# Minibinder variants against African swine fever virus thymidine kinase

The target was thymidine kinase from African swine fever virus.

Target sequence: MNIIRKLKPGTISLVLGPMFAGKTTFLIHCIYMLERLEKKVVFIKSTKNTRDKTIKTHSGIQLQSKQCEIIESTQLSDVGSLTDIHAVVIDEAHFFDDLIKCRAWADEEKIIILAGLNASFEQKMFQPIVHIFPYCSWIKYIGRTCMKCNRHNACFNVRKNADKTLILAGGSELYVTCCNNCLKKQMY

Starting binder sequence: MSIEEEILKFAEMLLEALKKILTEKGKKKVLEIAKELIEEAKKNGKEKDEFEVWIDELLKFVNIEDLEKMEEDYGIKYSKDFKEKIKKLKQ

All structures, and all judgments of whether a change strengthened, weakened or preserved binding, were computed rather than measured.

## Round 1: A17L and F51W

Under A17L and F51W, predicted affinity fell sharply. In the starting binder, A17 in helix 1 lay against target F133, while strand residue F51 paired its backbone with target Y141 and packed against it. The variant could not be placed reliably. Either larger side chain may have crowded the interface, but their effects were not separated.

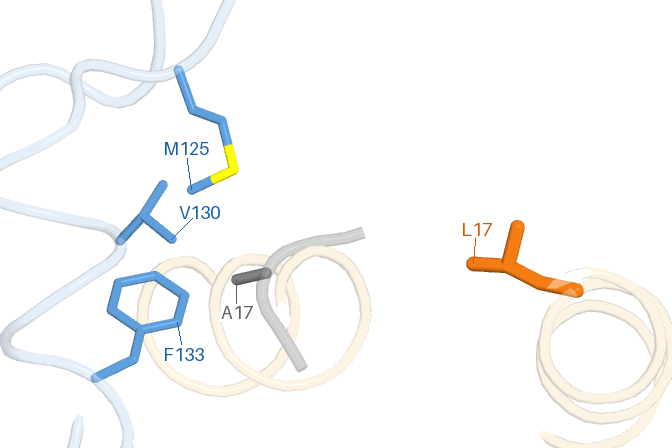
A17L overlaid on the earlier pose near target M125, V130 and F133, with the old side chain gray, the new one orange and target residues blue. These views use one predicted model apiece and draw its polar contacts as dashes; the description keeps to bonds found in a majority of the models.

## Round 2: L59A and M70F

With L59A and M70F, binding was predicted to be poorer. Binder L59 in helix 3 had only grazed target P134, as had M70 in helix 4 with target V130. No dependable complex emerged. Such marginal contacts explained little, although shrinking one side chain and enlarging another may have disturbed the binder's own packing.

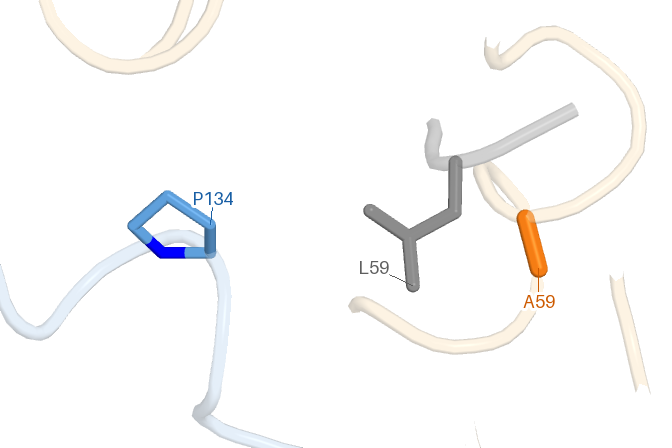
L59A beside target P134.

## Round 3: I55L and S79D

Taken together, I55L and S79D appeared to disfavor binding strongly in the model. Binder I55 in helix 3 had nestled against target C136, S137 and I139, with a backbone hydrogen bond to S137, whereas loop residue S79 had only brushed target R103. The variant's placement was uncertain. Leucine may have fitted the site less well than β-branched isoleucine, though the new aspartate could also have contributed.

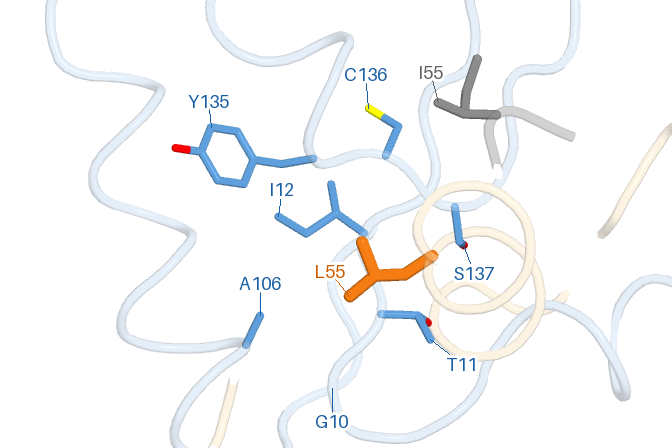
I55L overlaid on the earlier pose near target Y135, C136 and S137.

## Round 4: E6Q

E6Q was computed to be a strongly affinity-reducing change. Binder E6 in helix 1 had rested against target Y141 and N153 and hydrogen-bonded to the latter. Glutamine is similar in size but neutral, suggesting that the carboxylate mattered, although no reliable pose was available to confirm this.

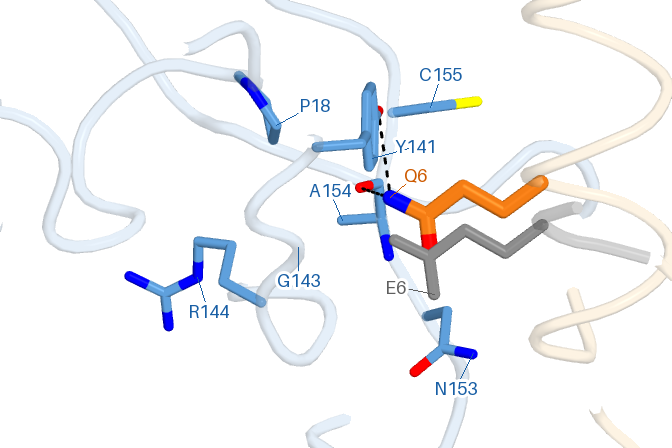
E6Q among target Y141, N153 and C155.

## Round 5: Y74H

Under Y74H, modelled affinity dropped steeply. Binder Y74 in helix 4 had leaned on target H131, and the variant had no trustworthy bound arrangement. The smaller, more polar histidine ring may have offered too little packing surface.

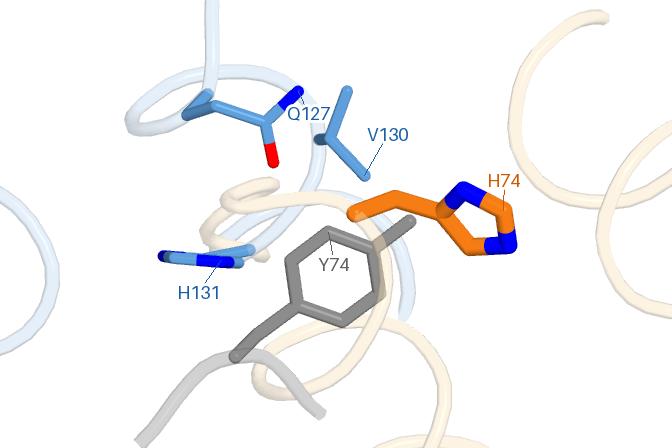
Y74H overlaid on the earlier pose near target Q127, V130 and H131.

## Round 6: W54I

With W54I, binding was expected to be much poorer. W54 in the binder's strand had lain against target K6 and W138. The variant's position was unresolved, but isoleucine plausibly could not replace the broad indole surface that suits a lysine chain and another aromatic ring.

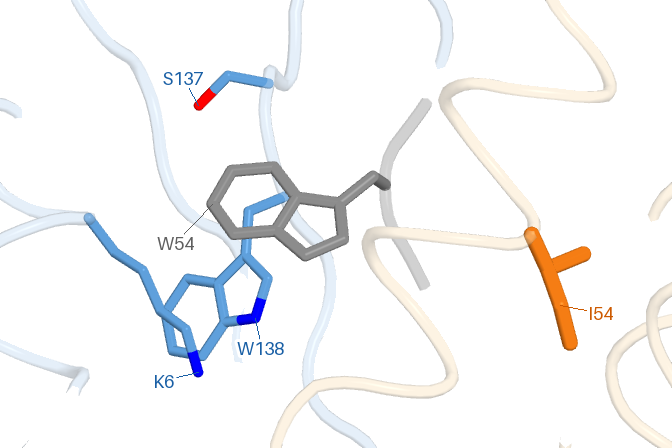
W54I overlaid on the earlier pose near target K6, S137 and W138.

## Round 7: M13L and E52R

As a pair, M13L and E52R appeared to weigh heavily against predicted binding. Binder M13 in helix 1 had touched target N118. Strand residue E52 had formed salt bridges with target K6 and K140 and a hydrogen bond to W138. No reliable pose resulted. Arginine may have been repelled by the lysines, but the contribution of M13L remained unknown.

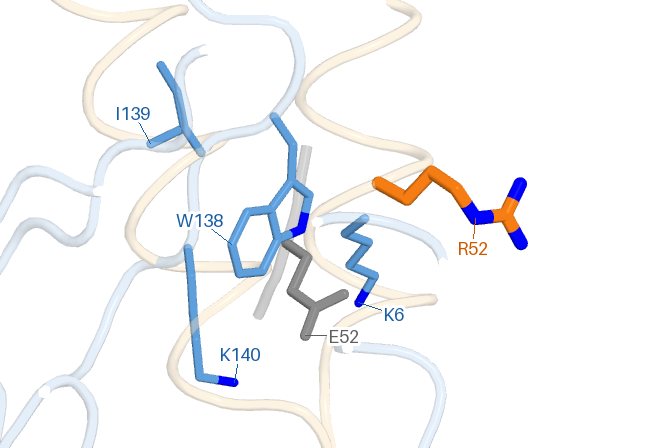
E52R overlaid on the earlier pose near target K6, W138 and K140.

## Round 8: L59V

L59V was an affinity-reducing change in the calculation. The glancing contact of binder L59 with target P134 hardly explained this, and the variant could not be positioned with confidence. As in round 2, a shorter side chain here may have loosened the binder's packing. The starting design remained the running best.

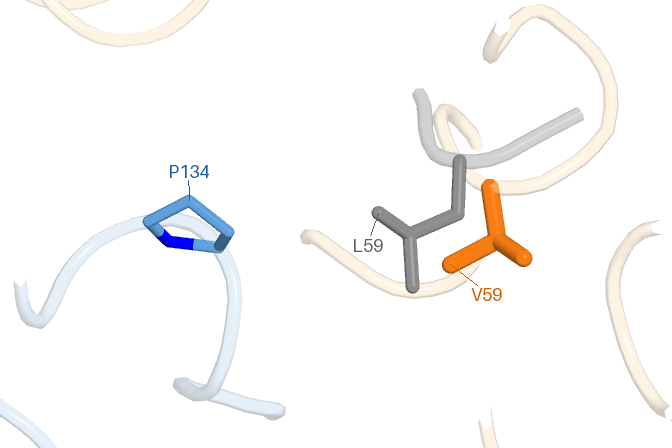
L59V beside target P134.

## Round 9: D81K

Under D81K, predicted affinity rose sharply. Binder D81 in helix 5 had made no persistent contact with the target. K81 lay along target D107, hydrogen-bonded to its backbone and formed a salt bridge with target E109. A long, positive side chain probably suited this acidic patch far better than a short, negative one. D81K was carried forward.

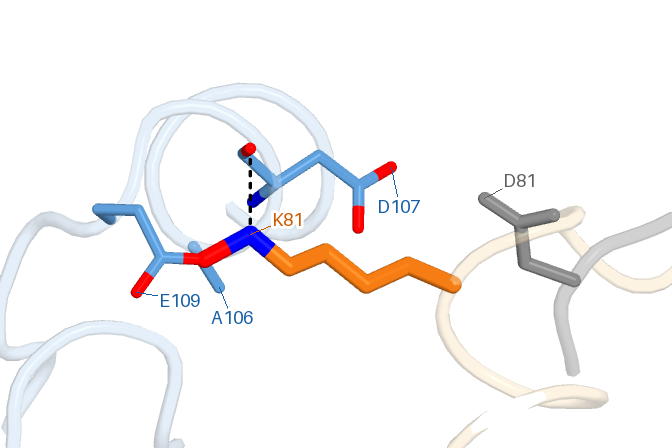
D81K near target A106, D107 and E109.

## Round 10: L14M

With L14M added, binding was predicted to be better. Both residues at this helix 1 position packed against target F133. Elsewhere, binder I3 gained a backbone hydrogen bond to target N153, and binder F10 and E16 reached target Y141 and M125, respectively. Flexible methionine may have let the helix settle more closely along the target. L14M joined the running best.

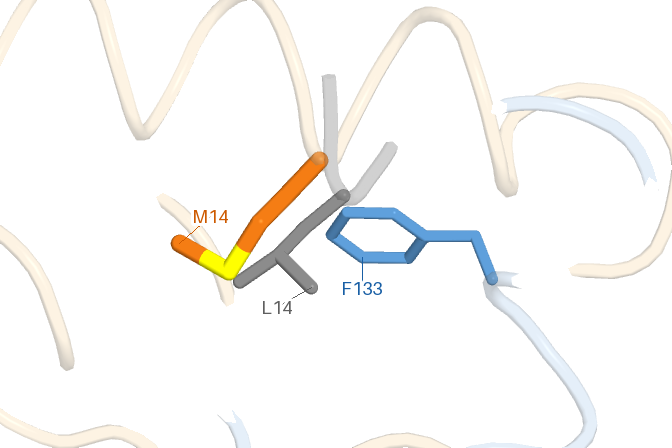
L14M beside target F133.

## Round 11: M13E and K77E

Together, M13E and K77E appeared to disfavor modelled binding strongly. In the running best, M13 contacted target N118 and M125, and loop residue K77 made a backbone hydrogen bond to target R103. The variant gave no credible complex and was dropped. A charge beside target M125 may have been costly, though the charge reversal at binder position 77 was not tested separately.

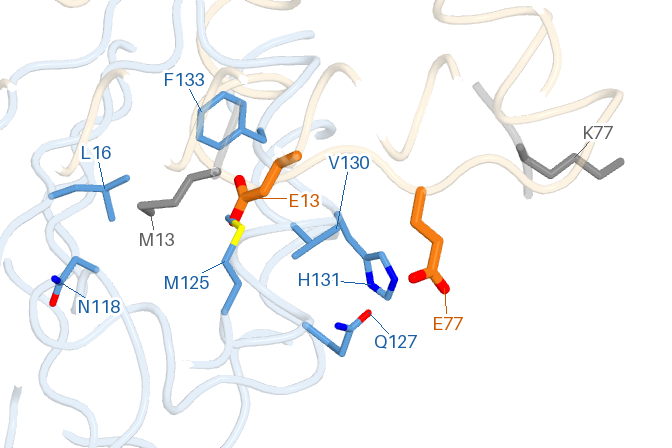
M13E and K77E overlaid on the earlier pose, with target N118, M125 and F133.

## Round 12: L18F and Y78P

L18F with Y78P was computed to be affinity-enhancing. In binder helix 1, F18 kept leucine's contacts with target F133 and P134. Binder Y78 had rested on target Y135, whereas P78 made a backbone hydrogen bond to target R103. Binder F10 and M13 also reached target F133, and binder E71 gained a salt bridge with R103. Packing was lost between binder F10 and target Y141, and between binder E52 and target K140. Fuller aromatic packing, a stiffer loop at position 78, or both could explain the gain. Both changes were carried forward.

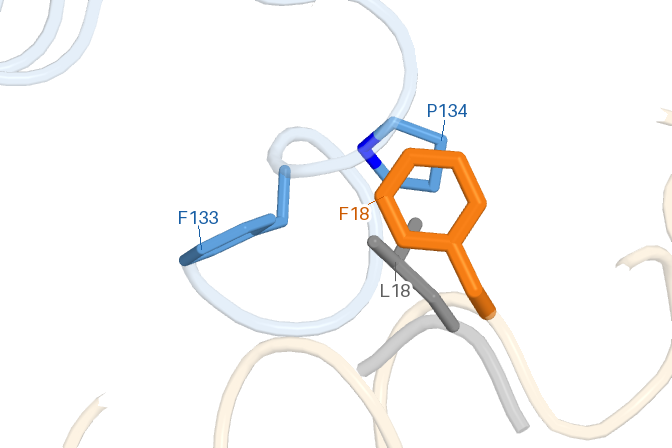
L18F beside target F133 and P134.

## Round 13: M1S

Under M1S, predicted affinity held steady. In the running best, the binder's terminal M1 only skimmed target H152. Serine contacted target C179 and hydrogen-bonded to the backbone of N180, while binder D49 lost its hydrogen bond to target N153. These shifts may have offset one another, and M1S was not retained.

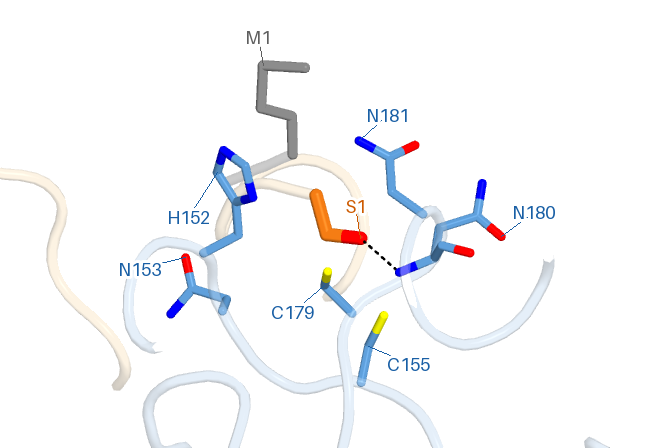
M1S near target H152, C179 and N180.

## Round 14: F51I

With F51I, binding was expected to be comparable. Isoleucine preserved both the backbone pairing and the packing with target Y141. Binder F10 and E52 regained packing against target Y141 and K140, respectively. However, binder M13 lost contact with target F133, and hydrogen bonds from binder D49 to target N153 and binder E52 to target W138 disappeared. This strand position apparently did not require an aromatic ring. The running best kept F51.

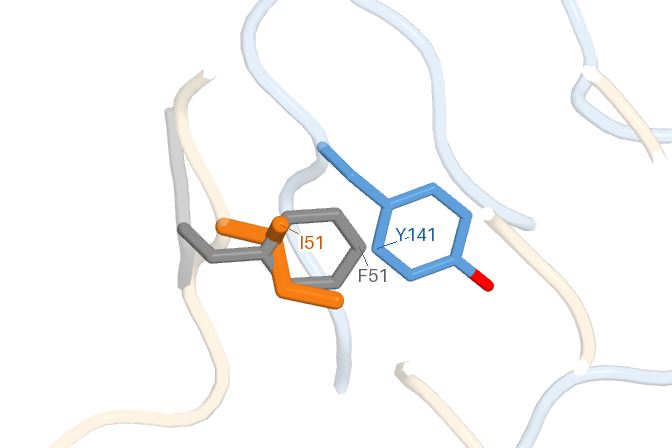
F51I beside target Y141.

## Round 15: E52I and F82W

Taken together, E52I and F82W appeared binding-neutral in the model. Binder I52 gave up glutamate's salt bridges and its contacts with target W138, and instead packed against target I3 and K140. In binder helix 5, W82 contacted target R103 and Y135, where F82 had met P134 and Y135. Binder A17 and W54 also reached target V130 and I3, respectively. New packing may have compensated for the lost polar interactions. Neither change was kept.

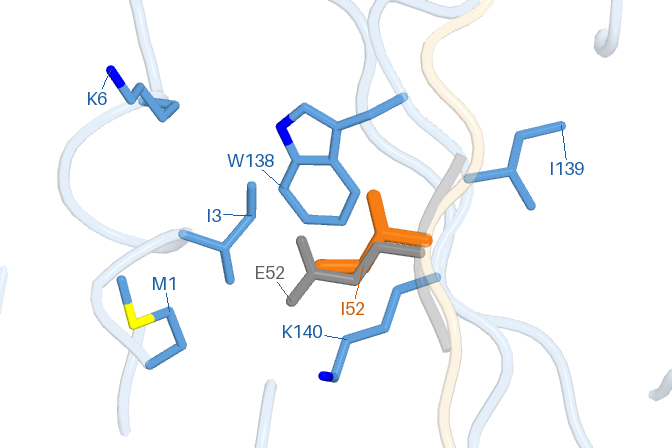
E52I near target I3, K6, W138 and K140.

## Round 16: A17I and L67V

A17I with L67V was predicted to be strongly affinity-reducing. Binder A17 had sat against target F133, while L67 in helix 4 had scarcely reached target Y135. The variant could not be placed reliably and was discarded. As in round 1, the result suggested little room at position 17, although neither round isolated that change.

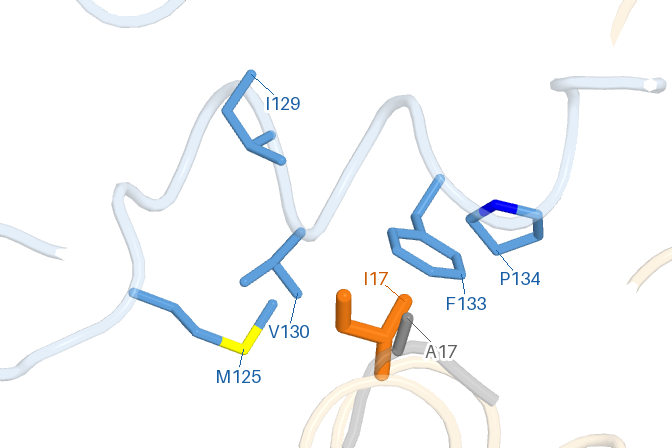
A17I overlaid on the earlier pose near target V130, F133 and P134.

## Final design and interface preferences

The best design overall came from round 12. It carried L14M, L18F, Y78P and D81K, had a confidently modelled interface, and was predicted to bind far better than the start.

Final binder sequence: MSIEEEILKFAEMMLEAFKKILTEKGKKKVLEIAKELIEEAKKNGKEKDEFEVWIDELLKFVNIEDLEKMEEDYGIKPSKKFKEKIKKLKQ

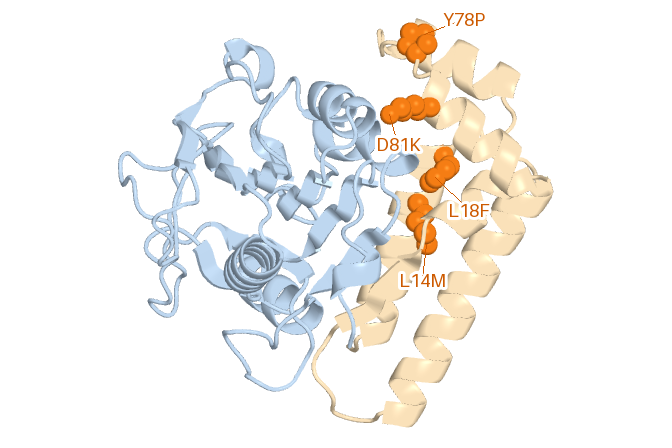
The final complex, with the target pale blue, the binder pale orange and side chains that differ from the start as orange spheres.

The predictions favored a binder whose residues 49 to 55 paired through their backbone with target S137, I139, Y141 and G143. Beside this pairing, nonpolar binder residues F10, M13, M14, A17 and F18 covered target F133, with F18, I21 and F82 against target P134.

Single changes gave the clearest support for lysine at binder position 81, facing target D107 and E109, and for methionine at 14. They also favored keeping glutamate at 6, tryptophan at 54, leucine at 59 and tyrosine at 74. Binder F18 and P78 were supported only as a pair. Position 51 accepted phenylalanine or isoleucine, position 1 accepted serine, and position 52 tolerated isoleucine when accompanied by F82W.

The predictions argued against glutamine at binder position 6 and against the smaller side chains tried at 54, 59 and 74. With less certainty, because the changes came in pairs, they also disfavored added bulk at 17, replacement of M13 or I55, and a positive charge at 52 facing the target's lysines.